# Tuning an antibody Fv against a tail assembly chaperone

The target is a tail assembly chaperone: MAKFKLSLAALPDFKLPVKFKLANDQDVEVIFTVKHKKTSELQELLQKEDLSTKELITAIASDWDLEEEFNEENVIEFADLFPASTVALTTAYMQALAGQRVKN

The starting Fv, with VH and VL each numbered sequentially: VH: QVQLVQSGAEVKKPGASVKVSCKASGYTFTDYLINWMRQAPGQGLEWMGWINPNSGDTTYADKFQGRVTFTLDTSISTAYMELSRLRSDDTAVYYCARTRLLDGFLLPGSDIWGQGTLVTVSS VL: DVVMTQSPLSLPVTLGQPASISCRSSQSLLEHGGPSVFHWYLQKPGQSPQLLIYLLFIRASGVPDRFSGSGSGTDFTLKISRVEAEDVGVYYCMQIFNWIYTFGQGTKLEIK

Co-folded model of the target and the binder:
Amino acid sequence: MAKFKLSLAALPDFKLPVKFKLANDQDVEVIFTVKHKKTSELQELLQKEDLSTKELITAIASDWDLEEEFNEENVIEFADLFPASTVALTTAYMQALAGQRVKN
Amino acid sequence: QVQLVQSGAEVKKPGASVKVSCKASGYTFTDYLINWMRQAPGQGLEWMGWINPNSGDTTYADKFQGRVTFTLDTSISTAYMELSRLRSDDTAVYYCARTRLLDGFLLPGSDIWGQGTLVTVSS
Amino acid sequence: DVVMTQSPLSLPVTLGQPASISCRSSQSLLEHGGPSVFHWYLQKPGQSPQLLIYLLFIRASGVPDRFSGSGSGTDFTLKISRVEAEDVGVYYCMQIFNWIYTFGQGTKLEIK
Repeated sequence: MAKFKLSLAALPDFKLPVKFKLANDQDVEVIFTVKHKKTSELQELLQKEDLSTKELITAIASDWDLEEEFNEENVIEFADLFPASTVALTTAYMQALAGQRVKN
Repeated sequence: QVQLVQSGAEVKKPGASVKVSCKASGYTFTDYLINWMRQAPGQGLEWMGWINPNSGDTTYADKFQGRVTFTLDTSISTAYMELSRLRSDDTAVYYCARTRLLDGFLLPGSDIWGQGTLVTVSS
Repeated sequence: DVVMTQSPLSLPVTLGQPASISCRSSQSLLEHGGPSVFHWYLQKPGQSPQLLIYLLFIRASGVPDRFSGSGSGTDFTLKISRVEAEDVGVYYCMQIFNWIYTFGQGTKLEIK
């Protein structure tokens, strides 16, 4: 049953579970609220010469399920504490855009 | 502008060693990993490992562990790959390539490759 | 121990027709030990490899839009909507998992 009429207008944000390992080998999961970016926007973003981790995370996401507020300061701290998290977020996001939306 | 230039072709006998250089220009050498690949005649690409020019850390593919050594001379923005105890099946074109590092960003892949260095191992 | 399996290994194509290359990984991008990334490379005759598509579907600079990548989990596809003469070469998929690089065997595309 389709609950949503597809249109060319901007699509709503969605929840994305992001999994990675801590240095002590513990598995963790953070649920991000992510923006539905067009492929052209994402390509432009990833080609920036001065792209920072903070800029990438805030361009892709608007919220997370951590107790800390989702803001620039806390995003920087998050990326610094969990270096695997940026690759994990980006990988999960690309798969969601390529797979979940199109339903291979 | 941005390029990796490798040393010239080499002919070696079995049991010898070879050292291939890879000189970077046009970018900040310490901002990118240097990956080493090889390609035997008529065969596919094979990853040998990488070196981090910022830290000196290395990772070697299991197949080459104990025979390959990566080194650097950061004063001239150059990476080196040395393969020892050569055998005839080490005949290949050897490539260096850069991959962005820092902040967990391996995302763009290896965007710049050297021109390749043919190493021929024969008696 | 990631294994990348490409199919077909040889792909003769008529100019102007579509082409499709598959790559299967033994390791999911999101399983076991954390995230990994997936790229496509093209090696034209007599040249060094060049980055074609990175992060599943993002075209590298200068790559025409007739190239597209897709896939998820363990199954990935590179498509060329209309093959041109300059597309001849060997196409490699590649996965990075826990900082370890693995190439597929390559798919040789040629004009028949």

All structures and binding effects here are model predictions, and none is an experimental result.

## Step 1

Q: What does changing VL leucine 56 to isoleucine, in CDR-L2, do?

A: Computed binding holds level, so the starting design remains the current lead. Either isomer rests against target Met94 and Gln95, which suggests that this spot tolerates a change in branching.

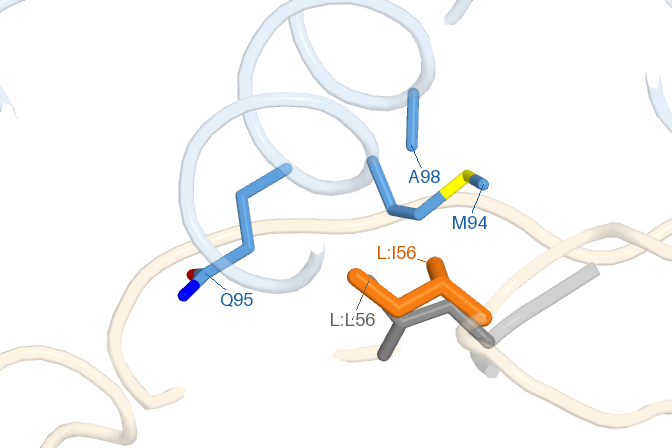
VL leucine 56 (gray) to isoleucine (orange), with target Met94, Gln95 and Ala98 (blue). Here and below, any dashes link polar atoms that lie close in one sampled model; the text counts only contacts that most of the models share.

## Step 2

Q: How does VL isoleucine 58 to histidine, in the same loop, fare?

A: It comes out behind in the prediction and is dropped. Isoleucine lies against target Leu42, Gln43 and Leu46, a largely nonpolar helix face. A polar ring plausibly suits that face less well, though the variant cannot be placed reliably on the target.

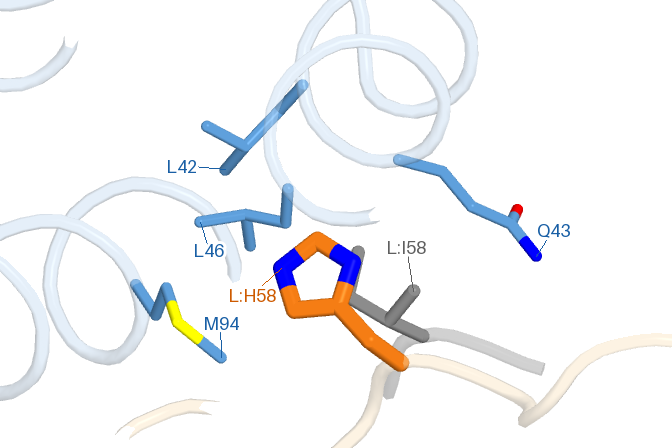
VL isoleucine 58 to histidine, with target Leu42, Gln43, Leu46 and Met94.

## Step 3

Q: What follows from enlarging VL alanine 60 to tyrosine in CDR-L2?

A: Predicted affinity is about the same, and alanine stays. Alanine only grazes target Gln47, and the much larger tyrosine merely brushes Gln43 and Gln47. The position seems too peripheral for added bulk to matter.

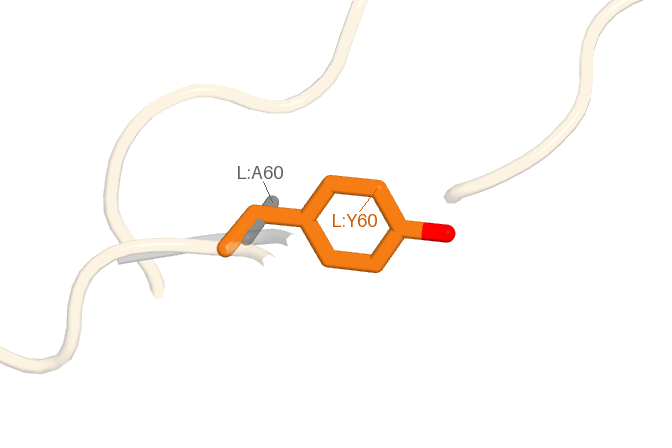
VL alanine 60 to tyrosine, with no target residue close enough to draw.

## Step 4

Q: What happens when CDR-H3 takes both VH glycine 104 to proline and VH leucine 107 to histidine?

A: Computed binding goes down, and neither is kept. In the current lead, VH Gly104 has no stable target contact, while VH Leu107 sits against target Thr90. The variant's placement is uncertain. Proline may restrict the loop, or histidine may spoil a nonpolar contact, but the two effects cannot be separated.

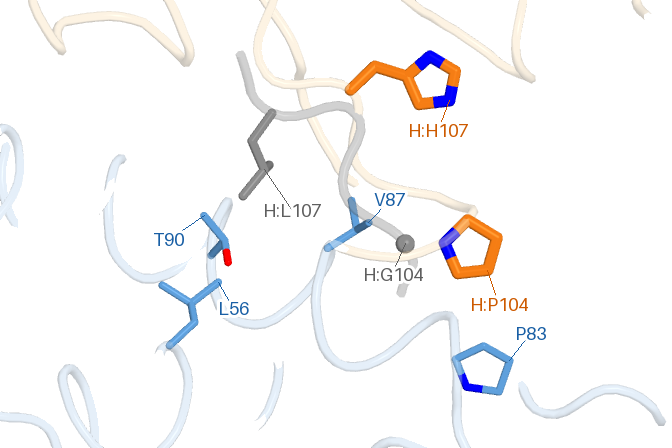
VH glycine 104 to proline and leucine 107 to histidine, with target Leu56, Pro83, Val87 and Thr90.

## Step 5

Q: How about VL tyrosine 54 to arginine, in the framework, with VL serine 61 to lysine in CDR-L2?

A: The pair draws level in the prediction and is not adopted. Arginine preserves the tyrosine's contact with target Leu46 and adds a hydrogen bond to its backbone, while lysine, like serine, only skims target Gln47. Elsewhere, VL Leu55 loses target Met94 and VH Phe105 loses target Thr53, which may offset the new bond.

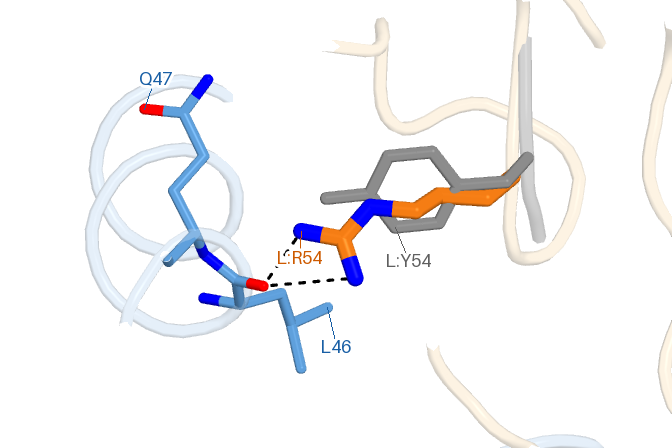
VL tyrosine 54 to arginine, with target Leu46 and Gln47.

## Step 6

Q: What is the effect of VL alanine 60 to serine?

A: Computed binding is essentially unchanged, and the current lead stands. The faint touch on target Gln47 disappears, while VH Asp103 picks up target Ser52. With serine and tyrosine both neutral, VL position 60 appears to contribute little.

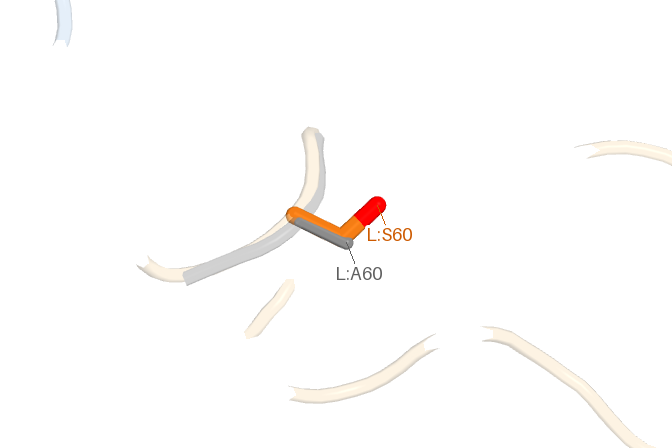
VL alanine 60 to serine, with no target residue within drawing range.

## Step 7

Q: Where do VH leucine 107 to isoleucine and VL tyrosine 54 to glutamate leave the design?

A: Predicted affinity is lower, so both are discarded. The leucine meets target Thr90 and the tyrosine meets target Leu46, but the variant has no trustworthy modelled arrangement for comparison. A negative charge near Leu46 could be costly, as could the altered branching in CDR-H3.

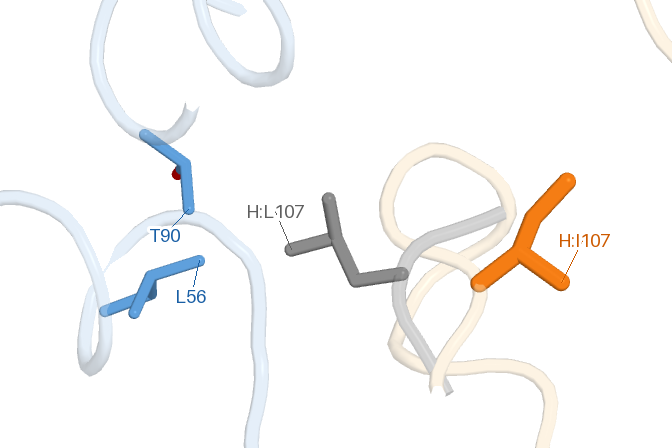
VH leucine 107 to isoleucine, with target Leu56 and Thr90.

## Step 8

Q: What comes of VH aspartate 103 to glutamate in CDR-H3, together with VL phenylalanine 57 to leucine in CDR-L2?

A: Computed binding goes up, and this becomes the current lead. Glutamate keeps the hydrogen bond to target Thr53, adds one to its backbone and reaches Ser52. Leucine gives up target Leu42 but retains Thr39, Met94, Leu97 and Ala98, so this mostly nonpolar patch seems not to need a ring. VH Arg100 also gains a hydrogen bond to the backbone of target Leu46. This step alone cannot credit either replacement.

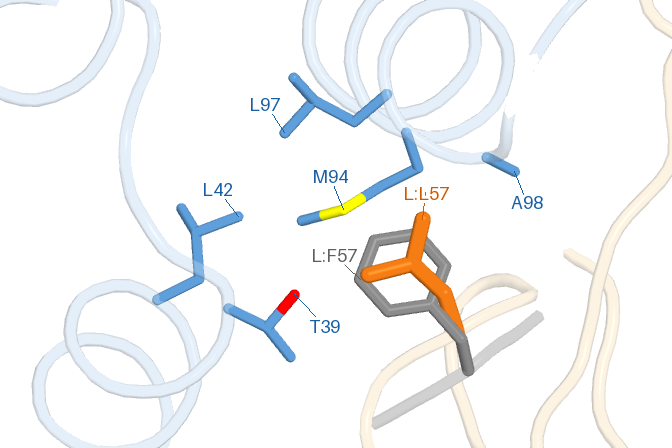
VL phenylalanine 57 to leucine, with target Thr39, Leu42, Met94, Leu97 and Ala98.

## Step 9

Q: How does VL histidine 32 to glutamine in CDR-L1 perform alongside VL leucine 55 to glutamate in CDR-L2?

A: The variant falls behind in the prediction and is set aside. Histidine hydrogen-bonds to target Asp27, whereas glutamine bonds to the backbone of target Lys19 and leans on Phe20 and Lys21. Glutamate keeps the leucine's contact with target Met94 but loses Leu46, and VH Arg100 loses its bond to that residue too. A charge between two hydrophobic residues is a likely cost, though it is not isolated here.

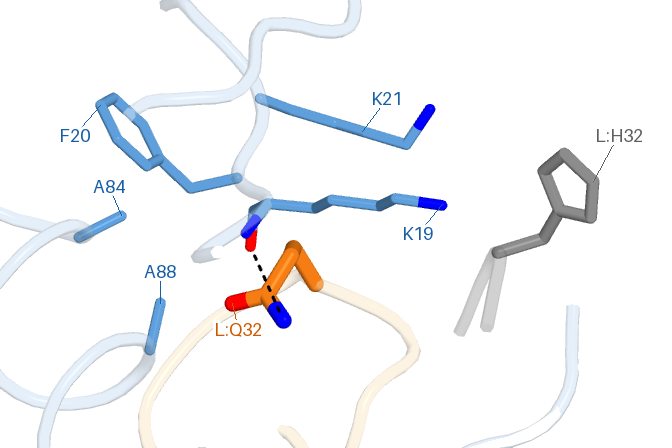
VL histidine 32 to glutamine, with the old binder laid onto the new pose, near target Lys19, Phe20 and Lys21.

## Step 10

Q: What does VL isoleucine 58 to asparagine do?

A: Predicted affinity is lower, and isoleucine stays. In the current lead it nestles against target Leu42, Gln43 and Met94, while the asparagine variant has no dependable placement. Together with the histidine result, this suggests that the site prefers a nonpolar side chain.

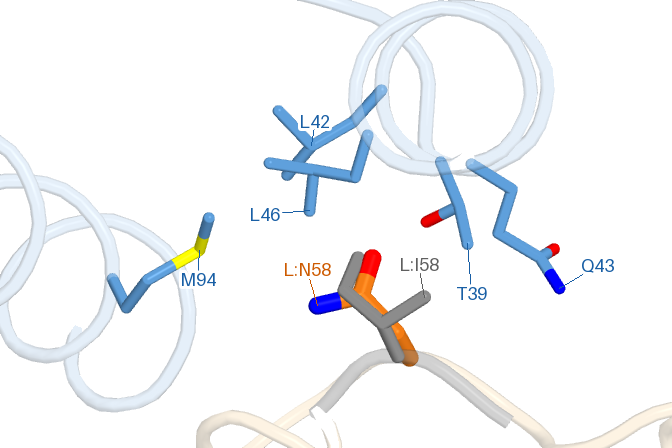
VL isoleucine 58 to asparagine, with target Leu42, Gln43, Leu46 and Met94.

## Step 11

Q: What happens with VH proline 108 to phenylalanine in CDR-H3?

A: Computed binding goes up sharply, making this the current lead. Proline has no lasting target contact, but phenylalanine reaches target Leu46, probably burying more of that hydrophobic side chain. Removing proline may also let the loop settle differently. VH Leu102 gains target Ser52 and VL Leu55 gains target Thr90, although VH Arg100 loses its hydrogen bond to the backbone of target Glu49.

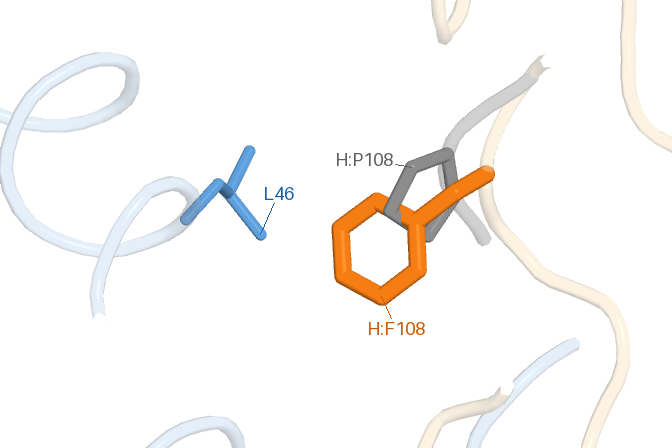
VH proline 108 to phenylalanine, with target Leu46.

## Step 12

Q: How do VH arginine 100 to tyrosine, in CDR-H3, and VL leucine 57 to valine fare together?

A: They come out far behind in the prediction, and neither is retained. Arginine donates hydrogen bonds to the backbone of target Leu46 and Lys48, whereas tyrosine hardly reaches target Leu51. The shorter valine holds target Met94 but lets go of Thr39, Leu97 and Ala98. VH Leu106 also displaces VH Leu107 on target Val87 and Thr90. Either replacement, or both, could drive the decline.

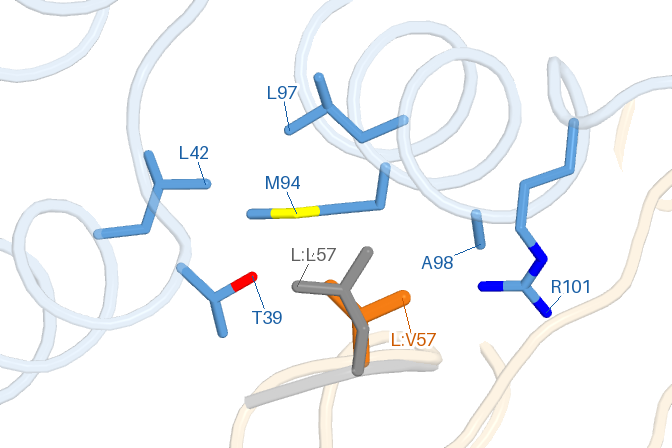
VL leucine 57 to valine, with target Thr39, Met94, Leu97 and Ala98.

## Step 13

Q: What results from returning VH glutamate 103 to aspartate?

A: Predicted affinity stays level, and glutamate is carried on. Both acids now touch target Ser52 and Thr53 and hydrogen-bond to the latter's side chain and backbone. This hints that VL Leu57 matters more in step 8, although CDR-H3 has changed since then.

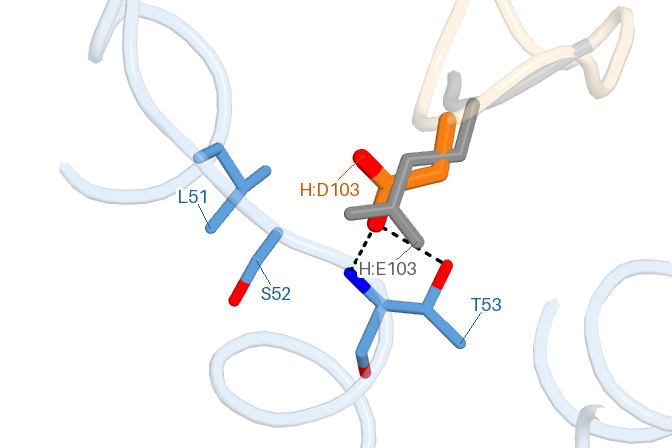
VH glutamate 103 to aspartate, with target Leu51, Ser52 and Thr53.

## Step 14

Q: What about VH leucine 106 to threonine in CDR-H3, paired with VL tyrosine 54 to glycine?

A: Computed binding goes down, so the current lead holds. Leucine and threonine alike only brush target Val87. Glycine, lacking a side chain, forfeits the tyrosine's contact with target Leu46, and VL Leu29 loses target Gln95. Uncovering Leu46 looks the likelier cause, but neither replacement is tested alone.

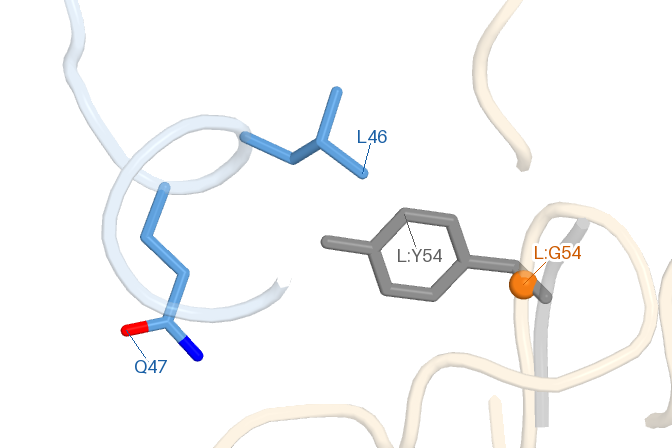
VL tyrosine 54 to glycine, with target Leu46 and Gln47.

## Step 15

Q: How does the design respond to VH phenylalanine 105 to isoleucine in CDR-H3?

A: It comes out ahead in the prediction and becomes the current lead. The ring rests on target Pro83, whereas isoleucine settles against target Thr86, about a helical turn along. The compact, branched side chain may fit this surface more closely.

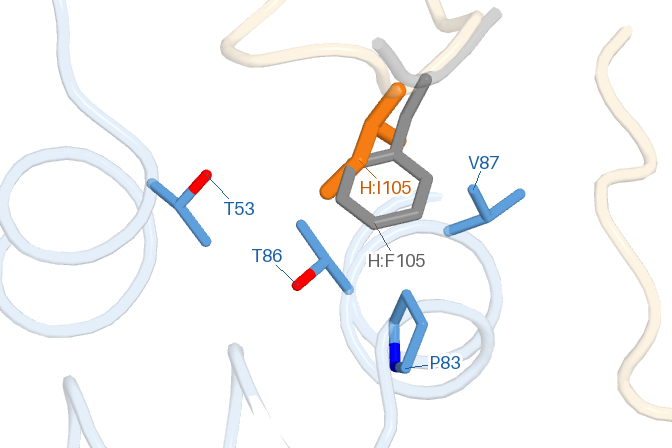
VH phenylalanine 105 to isoleucine, with target Thr53, Pro83, Thr86 and Val87.

## Step 16

Q: What is the effect of VL leucine 55 to lysine?

A: Predicted affinity is far lower, and leucine stays. Leucine bridges target Leu46, Thr90 and Met94, of which lysine keeps only Met94. CDR-H3 shifts as well: VH Ile105 loses target Thr86, and VH Leu107 yields target Val87 and Thr90 to VH Leu106. Read with the glutamate of step 9, this suggests that the site disfavors charge of either sign.

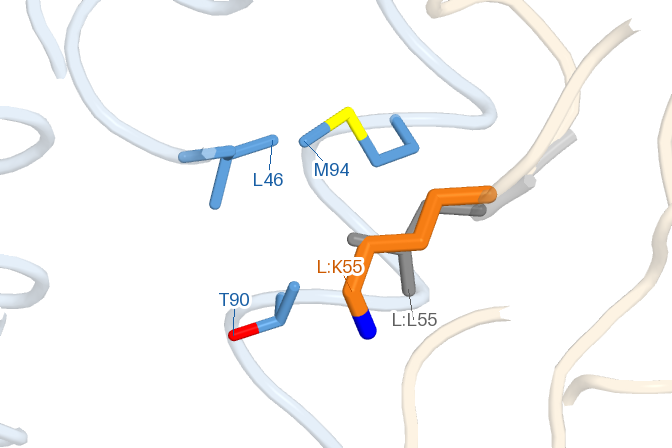
VL leucine 55 to lysine, with target Leu46, Thr90 and Met94.

## Step 17

Q: What does VL proline 35 to glycine, in CDR-L1, do?

A: Computed binding is about the same, and proline is kept. Its contact with target Val87 fades to a light touch with glycine, while VL Phe76 gains target Gln95, perhaps in compensation.

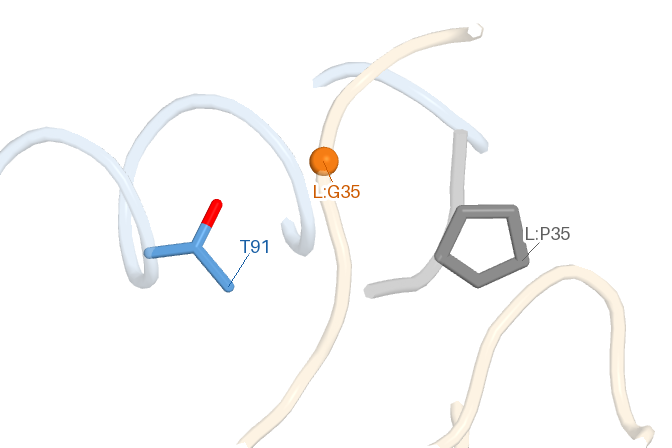
VL proline 35 to glycine, with the old binder laid onto the new pose, near target Thr91.

## The resulting design

The best design overall is that of step 15, which comes out far ahead of the start in the prediction and has a confidently modelled interface. It carries VH aspartate 103 to glutamate, VH phenylalanine 105 to isoleucine, VH proline 108 to phenylalanine and VL phenylalanine 57 to leucine.

Its sequence: VH: QVQLVQSGAEVKKPGASVKVSCKASGYTFTDYLINWMRQAPGQGLEWMGWINPNSGDTTYADKFQGRVTFTLDTSISTAYMELSRLRSDDTAVYYCARTRLLEGILLFGSDIWGQGTLVTVSS VL: DVVMTQSPLSLPVTLGQPASISCRSSQSLLEHGGPSVFHWYLQKPGQSPQLLIYLLLIRASGVPDRFSGSGSGTDFTLKISRVEAEDVGVYYCMQIFNWIYTFGQGTKLEIK

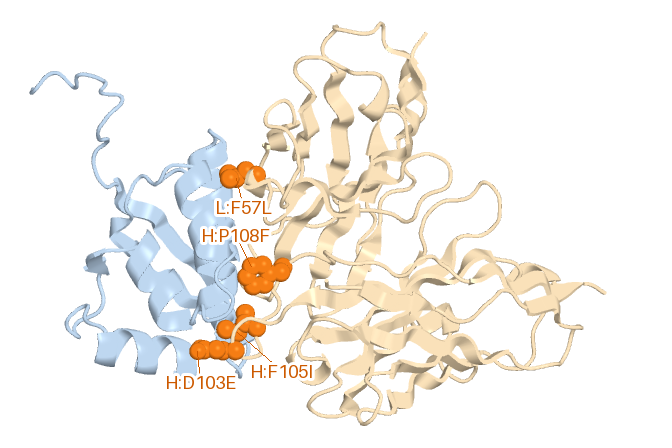
The whole final complex, with the target pale blue, the binder pale orange and the side chains that differ from the start as orange spheres.

## What this target wants from a binder

The predictions favor nonpolar cover for the target's helices, especially around Leu46 and Met94. VL Leu55 and Ile58 touch both, VH Phe108 and VL Tyr54 add bulk against Leu46, and VL Leu57 extends to target Leu97 and Ala98. Aliphatic side chains also suit VH Ile105 and Leu107, which together cover target Thr86, Val87 and Thr90.

Around the target's loop from Lys48 to Ser52, the favored designs use hydrogen bonds. VH Arg100 donates to the target backbone, and an acid of either length at VH position 103 engages target Thr53.

The predictions argue against charge at VL position 55 and polar side chains at VL position 58. With less certainty, because the replacements come in pairs, they also discourage removing VH Arg100, altering VH Leu107, shortening VL Leu57, or placing glycine or glutamate at VL position 54. The replacements tried at VL positions 35, 56 and 60 make little computed difference.